Side-chain replacements in a nanobody against a flavodoxin family protein

The target is a flavodoxin family protein from Desulfomicrobiaceae.

Target sequence: MELVLSLSPHKGGTTETLAAAVAGMRQARCLFLRDFHITPCRGCGACRQGVCPLAAGDDAEALFARVAAASRLIMVAPVYFYHVPALAKAWIDRAQTRYWSGPPAVASKPAAALLVAGRPRGEELFSGIVRTLRFFLPYLGFALGPVVGLRGVEGPGDLDACVWEAVRGGLAAWPHPEGG

Starting nanobody, numbered sequentially along the chain: QVQLVESGGGSVQAGGSLRLSCVASGDTLKFYAMGWFRQAPGKEREGVAALPTTSGTAYYADSVKGRFTVSLDNAKNTVYLQMNSLKPEDTALYYCAADEVIDLFRGFFADFEYWGQGTQVTVSA

Predicted structure:
């Protein structure tokens, strides 16, 4: 089963609209991070020898399990200050529970990212996100593949034919997922 | 170690043609965009033409549209730039470049991460 995950904290904005449309085009399941309660990691270290003390009180581990169960992953994220939004980073940081044992020996499931920026210009707008996702995704069994940067996209009305051509081009090598 | 090696530069009269080639070697599986930039003396480096390696739409600077064609042979890890109807203002050092991000939307050319040494193109009036 293919999964599209929106990392946006904003209900009904550009990123969620794009994520839902991509999921529809690909007959994939769509999840929205903002629907999950995520408490940021506190750096306590308790998960090195046991379970995270936050796990019983929120959705961070449940979302990891749902993402890790997917056969293919498309992450759709807005760019906030040259990175993913704070909510997304808070969820990523909770992978500390998986860090101590290292990623699985085989972490080759395909993942892609669609990154939406309102800014039309700026060097290195996406490189921090790419670096983070490249090292994070193996802990869920994925290897990051294509990343598509979509600049100058400020609202759902900017999701025009050019956006869809860029998305299709970036995912051109991805077969339509099998039923799951 | 990744290497990008350009060839095909040289001198030509205005109206002429040149074909640039760039061979990528090393760990190239992470490249999702490849293309060409140029820098004329005293000017900033600018994007010329690039395309996604995933068989997407090629993108061109306005100044070269209709005259230049970028193409890719994934089996040979080679990107080409066919330059026709060359003008003296096309004189520049031409760089092959590659990146991990397809950041080519609406013809915008962000800086790429990986660069060749450059090949000189000189167009005489």
């Amino acid at each position: 089963m293919e999964l599209v995950l929106s990392l946006s904290p904003h209900k009904g904005g550009t990123t969620e609209t794009l994520a839902a449309a991509v999921a529809g085009m690909r007959q994939a399941r769509c999840l929205f991070l903002r629907d999950f309660h995520i408490t940021p990691c506190r750096g306590c270290g308790a998960c090195r020898q046991g379970v995270c003390p936050l796990a019983a009180g929120d959705d961070a581990e449940a979302l990891f399990a749902r993402v890790a169960a997917a056969s293919r992953l498309i992450m759709v994220a807005p760019v906030y200050f040259y990175h993913v939004p704070a909510l997304a980073k808070a969820w990523i940081d909770r992978a500390q529970t998986r860090y101590w044992s290292g990623p699985p020996a085989v972490a080759s499931k395909p993942a892609a990212a669609l990154l939406v920026a309102g800014r039309p210009r700026g060097e290195e707008l996406f490189s921090g996100i790419v670096r983070t996702l490249r090292f994070f995704l193996p802990y869920l069994g994925f290897a990051l593949g294509p990343v598509v940067g979509l600049r100058g996209v400020e609202g759902p009305g900017d999701l025009d034919a050019c956006v869809w051509e860029a998305v299709r081009g970036g995912l051109a090598a991805w077969p339509h997922p099998e039923g799951g | 170690q990744v290497q990008l090696v350009e060839s095909g530069g040289g001198s030509v009269q205005a109206g002429g043609s040149l074909r640039l080639s760039c061979v990528a070697s090393g760990d190239t599986l992470k490249f999702y965009a490849m293309g060409w930039f140029r820098q004329a003396p005293g000017k900033e480096r600018e994007g010329v033409a690039a395309l996604p390696t995933t068989s997407g739409t090629a993108y061109y600077a306005d100044s070269v549209k209709g005259r230049f064609t970028v193409s890719l042979d994934n089996a040979k890890n080679t990107v080409y730039l066919q330059m026709n109807s060359l003008k003296p203002e096309d004189t520049a050092l031409y760089y092959c470049a590659a990146d991990e991000v397809i950041d080519l939307f609406r013809g915008f050319f962000a800086d790429f991460e990986y660069w060749g040494q450059g090949t000189q193109v000189t167009v005489s009036a």

All structures and effects described here come from computation, not from experimental measurement.

Variant 1. L104Y/F105Y/A110V changes CDR3 of the starting nanobody, the first template. L104 has no stable partner, F105 lies against target L150, R151, C162 and V163, and A110 grazes target R151. Predicted binding is improved, and this becomes the template. Y104 takes over target L150, C162 and V163, reaches A166, and forms backbone hydrogen bonds with G149 and R151. Y105 shifts to target P120, R151 and G152, and V110 rests on R151. Binder D111 gains a hydrogen bond to the target E124 backbone, while binder R106 loses its salt bridge to target D160. Longer pairing with the target strand, with a ring covering the neighboring nonpolar patch, probably outweighs that loss.

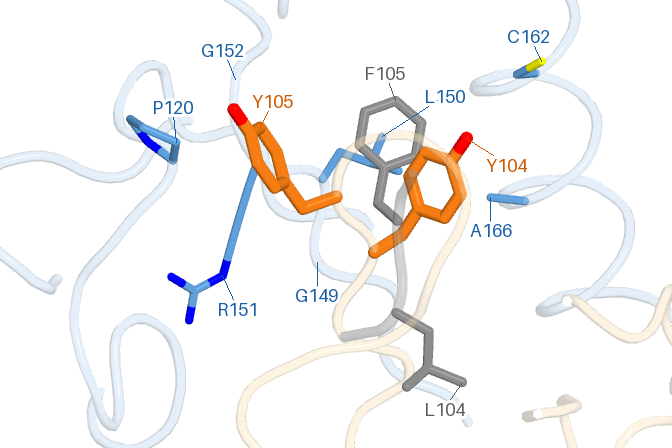
F105Y and L104Y near target P120, L150, R151 and C162, with old side chains gray, new ones orange and target residues blue. Each close-up shows one of several predicted models, with close polar atoms joined by dashes; the description keeps to bonds found in a majority of the models.

Variant 2. In Y32L/D111E, the CDR1 tyrosine being replaced sits on target G145 and P146. D111 touches target E123, hydrogen-bonds to the E124 backbone and forms a salt bridge with R151. The predicted effect is negative, and the template stays. L32 contacts target P146 and G170, while E111 keeps only the E123 contact. Glutamate preserves the charge, but its extra length may misplace the carboxylate.

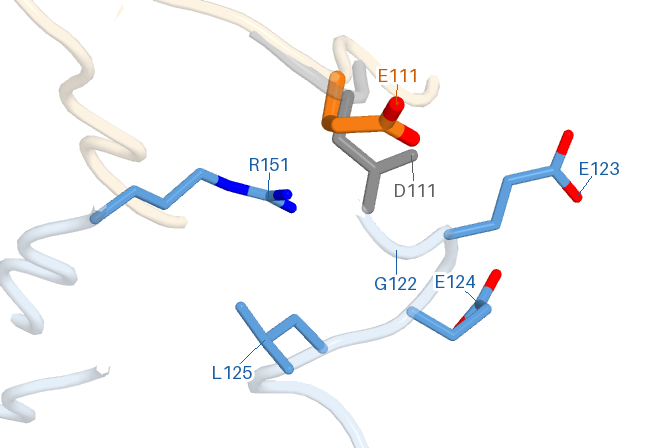
D111E beside target E123, E124 and R151.

Variant 3. T57I/Y104V/V110A replaces a CDR2 threonine hydrogen-bonded to target E165, the tyrosine on the nonpolar patch, and the valine on target R151. The combination is computed to be unfavorable and is dropped. V104 keeps the backbone pairing but no longer reaches target C162 or V163. I57 only brushes target E165, and A110 still meets R151. Poorer coverage of the patch is a plausible cause, though no replacement is tested alone.

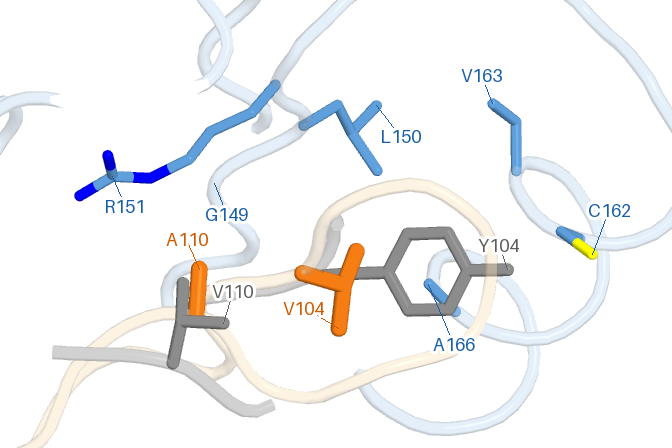
Y104V and V110A with target L150, R151, C162 and V163.

Variant 4. T54S/I102E/Y104V alters T54, which contacts target G169 and G170, along with two strand-pairing residues: I102, lying on target V148, and Y104 on the patch. By the model, this variant is much less likely to bind. Backbone pairing survives, but S54 loses target G170 and V104 again misses C162 and V163. E102 adds a hydrogen bond to the target G170 backbone, yet puts a charge against nonpolar V148. The cost of stripping water from that charge may explain why the drop exceeds that of variant 3.

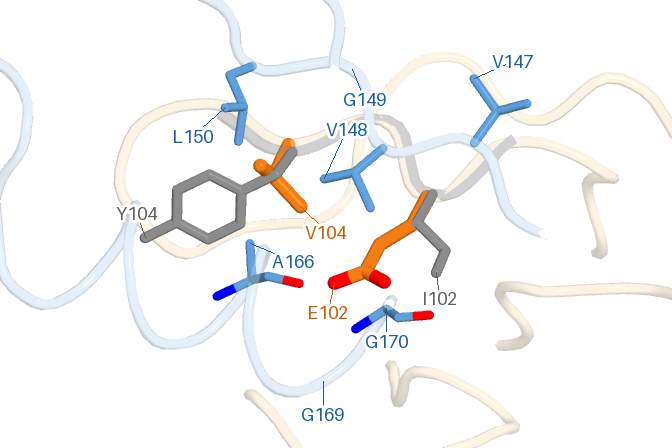
Y104V and I102E along target V147 to L150, with A166 and G170.

Variant 5. P52I/T54N acts on CDR2, where P52 hardly reaches target G169, and T54 hydrogen-bonds to the G169 backbone and leans on G170. The pair is predicted to be helpful and is carried forward. I52 settles against target G169, N54 bonds to the G170 backbone, and binder S55 now bonds to the G169 backbone. Binder T57 loses its hydrogen bond to target E165, and Y105 its contact with G152. Glycines leave the main chain at this helix end accessible, and the revised loop seems to fit it more closely.

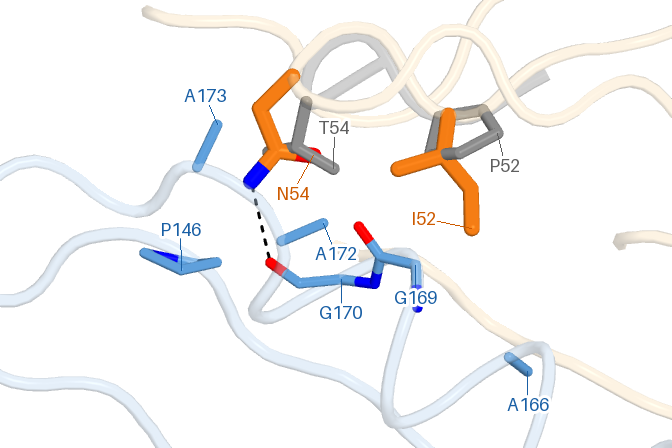
T54N and P52I around target G169, G170 and A172.

Variant 6. Y32N/Y105F/D111Y replaces the ring on target G145 and P146, the ring on target P120 and R151, and the aspartate paired with R151. Predicted binding is reduced, so the template is kept. N32 hydrogen-bonds to the target G145 backbone, and F105 retains the tyrosine's partners and adds G152. Y111 lies on target E123 and E124 without the former salt bridge or hydrogen bond. The losses at binder positions 32 and 111 are the likelier causes.

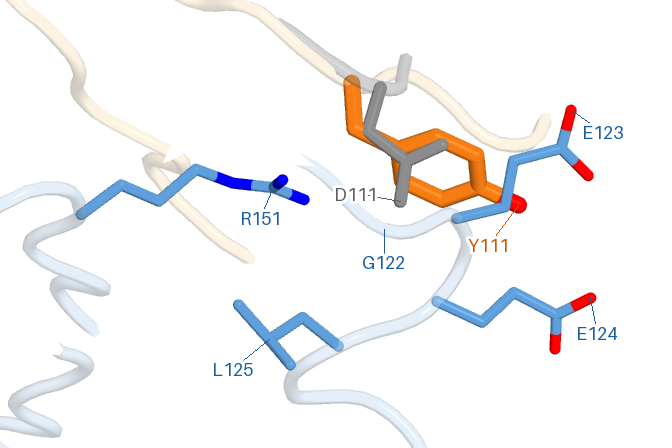
D111Y with target E123, E124 and R151.

Variant 7. Y32D/D111G exchanges the tyrosine on target G145 and P146 and the aspartate that links target E124 and R151. The predicted effect is strongly negative. D32 makes only glancing contact with target G145 to V147, and G111 scarcely meets R151. Two separate supports appear to weaken together, and glycine may also loosen CDR3.

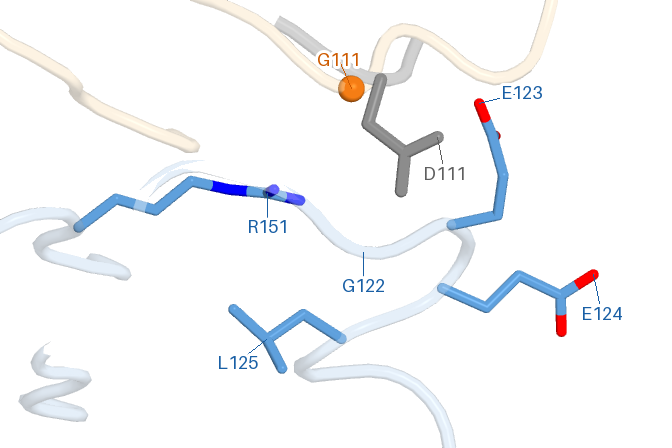
D111G beside target G122 to L125 and R151.

Variant 8. I52F/Y104D/Y105F changes I52 on target G169, Y104 on the nonpolar patch, and Y105 on target P120 and R151. The set is computed to be highly unfavorable. The nanobody cannot be placed reliably, so no new contacts can be read. A carboxylate would be expected to suit the patch poorly, and F52 may crowd the target helix.

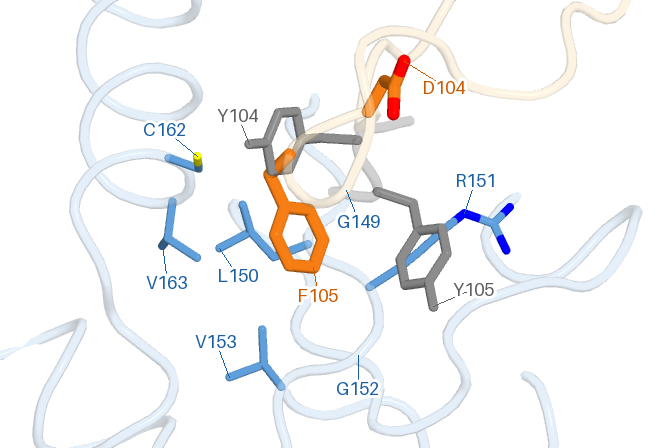
Y104D and Y105F with target L150, R151, C162 and V163.

Variant 9. I52Y/S55Q enlarges two binder residues that rest on target G169, with S55 also bonded to its backbone. Predicted binding is greatly reduced, and the template is unchanged. The modelled placement is again too uncertain to interpret. Both variants with an aromatic residue at binder position 52 end this way, which suggests limited room, although each carries other replacements.

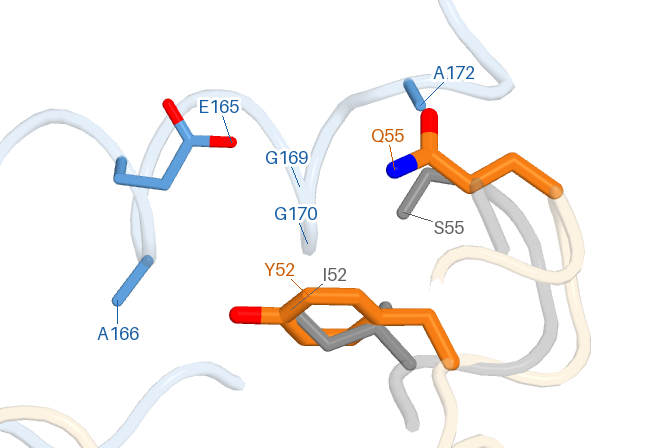
I52Y and S55Q near target E165, G169 and G170.

Variant 10. Y32V/Y104F replaces two tyrosines, one on target G145 and P146 and the other on target L150, C162, V163 and A166. The pair is predicted to be very harmful. V32 makes no lasting contact, while F104 keeps the backbone pairing and most of the patch but loses target V163. The missing CDR1 contact may account for much of the drop, so the value of the Y104 hydroxyl remains unclear.

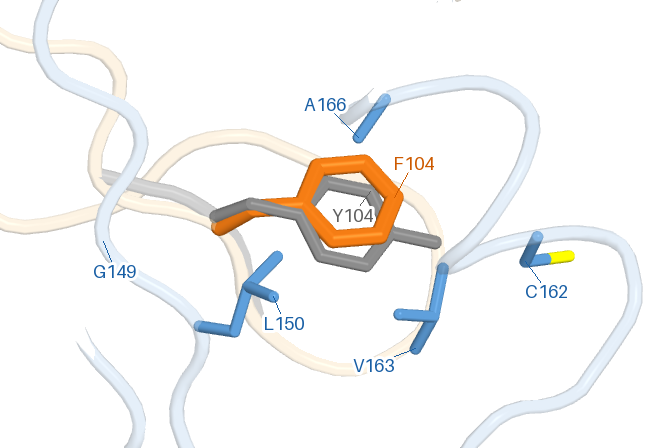
Y104F with target L150, C162, V163 and A166.

Variant 11. K30R/T57I/F109L involves T57, which lies against target E165, and two binder residues with no consistent target contact. This variant is more likely to bind, by the model, and becomes the template. I57 stays on target E165, R30 and L109 remain without stable partners, and binder Y105 regains target G152. Isoleucine might suit the nonpolar stem of the glutamate, but the contacts do not clearly explain the gain.

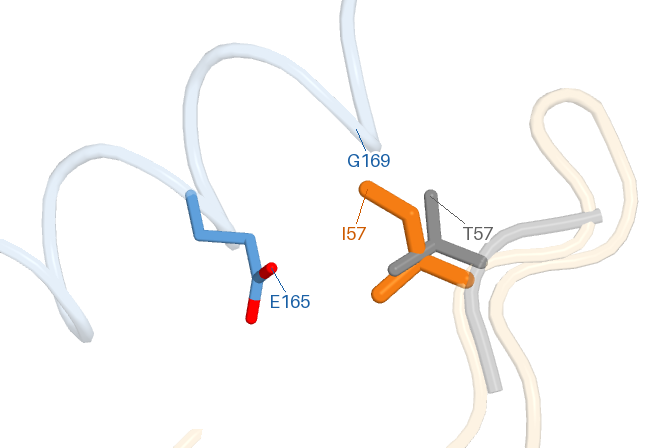
T57I beside target E165 and G169.

Variant 12. In R30Y/D103N/Y104L, the outgoing R30 has no regular partner, D103 lies on target F126 and forms a salt bridge with R151, and Y104 covers the patch. Predicted binding falls sharply, and the template stays. Y30 finds no partner either. N103 keeps target F126 but offers R151 only a neutral hydrogen bond, and L104 loses target C162. Weaker charge pairing and thinner coverage probably both contribute.

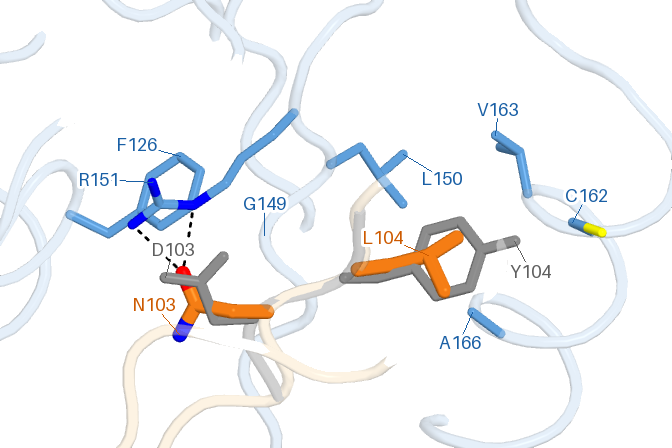
Y104L and D103N with target F126, L150, R151 and C162.

Variant 13. Y32F/D103L removes the hydroxyl from the ring on target G145 and P146 and replaces the aspartate on target F126 and R151. The computed result is strongly unfavorable. F32 keeps both contacts, whereas L103 holds target F126 but releases R151. Binder V110 also leaves target R151, and binder N54 and D111 lose contacts with target A172 and E123, respectively. Together with variant 12, this points to a need for negative charge at position 103.

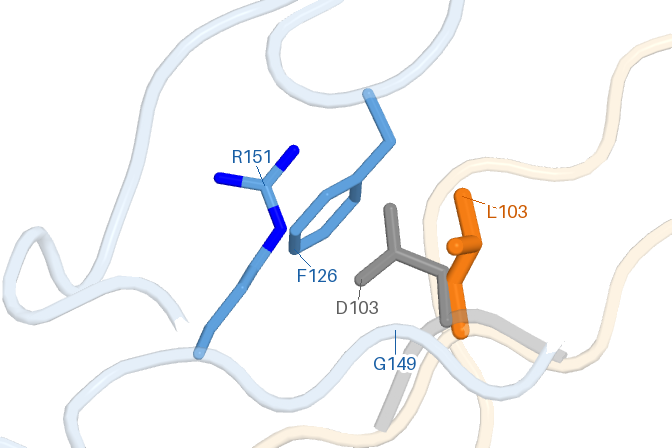
D103L near target F126, G149 and R151.

Variant 14. I57T/D103G/Y104K restores threonine beside target E165 and replaces both the aspartate paired with target R151 and the tyrosine on the patch. The model makes this variant far less likely to bind. T57 still touches target E165, but G103 loses F126 and R151. K104 keeps the backbone bonds without reaching target C162 or V163, and binder V110 and D111 also shed contacts. Strand pairing seems insufficient without the side chains that support it.

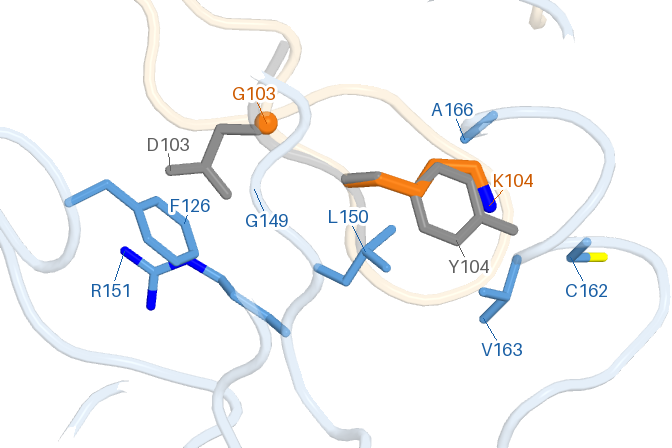
Y104K and D103G with target F126, R151, C162 and V163.

Variant 15. I102T/Y104K changes both residues that pair with the target strand, whose side chains cover target V148 and the patch around L150. The predicted effect is large and negative. No dependable arrangement of the complex emerges. Both replacements bring polar groups to nonpolar surfaces, which may remove much of the drive to pair the strands.

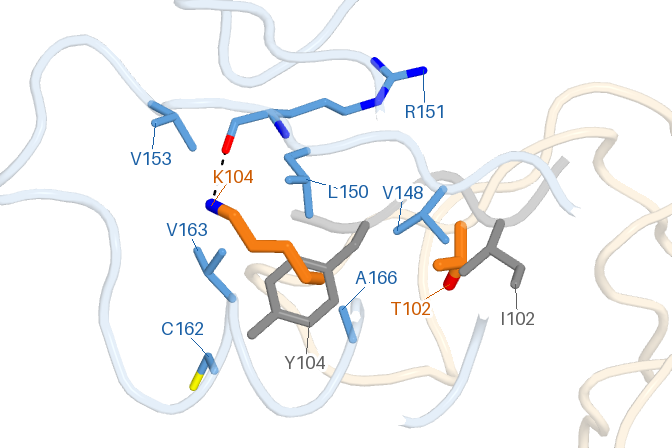
Y104K and I102T with target V148, L150, C162 and V163.

Variant 16. N54T/Y104I/V110A replaces N54, which in this template bonds to the backbone of target G170 and A172, along with Y104 on the patch and V110 on target R151. These replacements are predicted to be very harmful. T54 bonds to target G169 and G170 instead, and A110 only skims R151. I104 keeps its backbone bonds, but of the patch it touches only target A166. Like valine, this branched side chain seems too short to stand in for the ring.

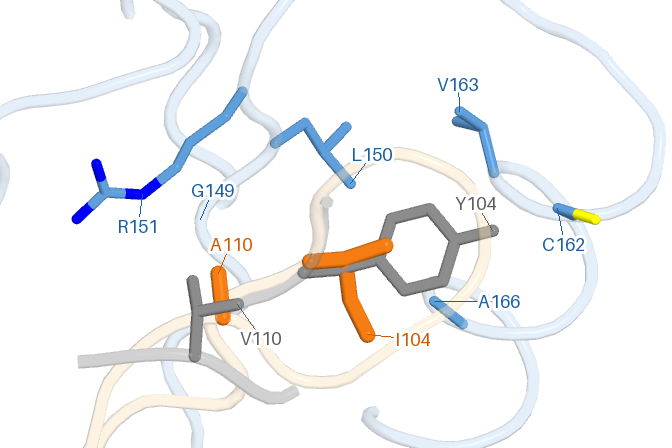
Y104I and V110A near target L150, R151 and A166.

Variant 17. I57R/I102T/V110L changes the binder residues lying on target E165, V148 and R151, respectively. Predicted binding is much reduced. The complex is too uncertain for contacts to be assigned, as in variant 15. The shared I102T is a reasonable suspect, since it offers target V148 less nonpolar surface, but the other replacements cannot be excluded.

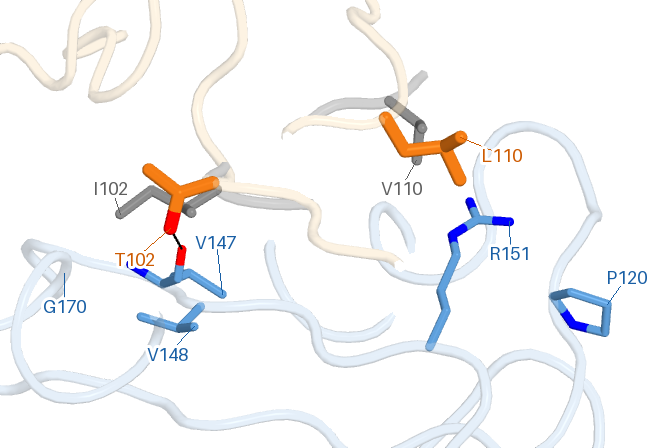
I102T and V110L with target V147, V148 and R151.

Variant 18. Y32K/N54T/R106K alters Y32 on target G145 and P146, N54 bonded to target G170 and A172, and R106, which has no persistent contact. The combination is computed to be unfavorable and is not kept. K32 touches only target P146, T54 bonds to G169, and K106 stays free. Binder I102 gains target G170, which apparently does not offset the lost ring and the altered hydrogen bonds.

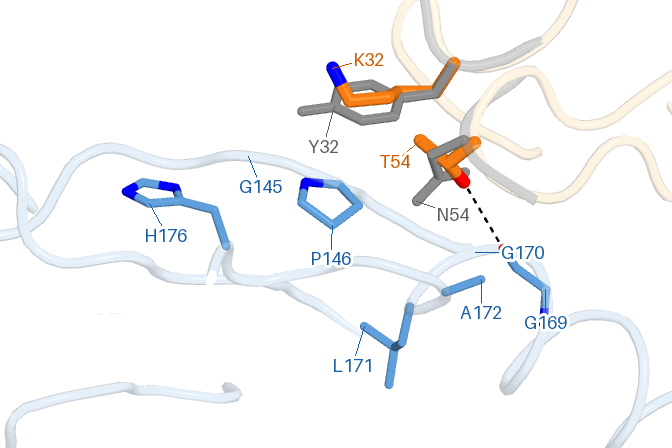
N54T and Y32K with target G145, P146, G169, G170 and A172.

The best design overall is variant 11, which carries K30R/P52I/T54N/T57I/L104Y/F105Y/F109L/A110V. By the model, it is far more likely to bind than the starting nanobody, and its interface is predicted with confidence.

Final sequence: QVQLVESGGGSVQAGGSLRLSCVASGDTLRFYAMGWFRQAPGKEREGVAALITNSGIAYYADSVKGRFTVSLDNAKNTVYLQMNSLKPEDTALYYCAADEVIDYYRGFLVDFEYWGQGTQVTVSA

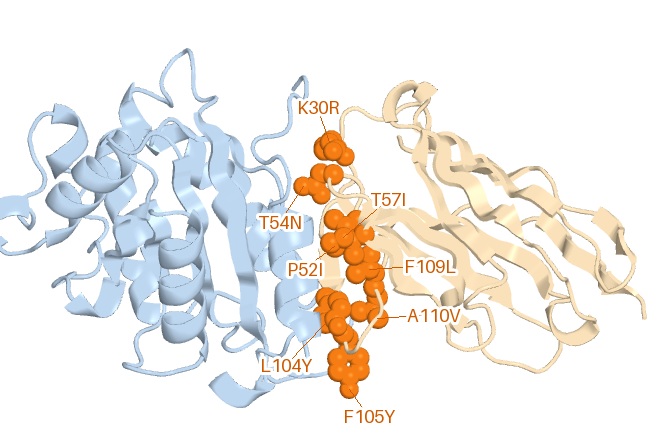
The whole final complex, with the target pale blue, the binder pale orange and side chains that differ from the start as orange spheres.

The predictions favor a CDR3 that pairs with target strand V147 to R151 through the backbone of binder positions 102 and 104. Position 102 does best with nonpolar isoleucine over target V148, and 104 with a tyrosine spanning target L150, C162, V163 and A166. Around target R151, they favor short acidic side chains at binder 103 and 111, an aromatic ring at 105 and valine at 110. Binder E100 and V101, which meet target R134 and V147, remain untested.

Outside CDR3, the preference is for an aromatic residue at binder 32 over target G145 and P146, and for a close-fitting CDR2, with isoleucines at 52 and 57 and with N54 and S55 bonding to exposed target backbone. Because replacements come in groups, these individual preferences are inferences. The predictions argue against smaller or charged residues at binder 104, polar ones at 102, bulky rings at 52, removing the ring at 32, and replacing either aspartate that pairs with target R151.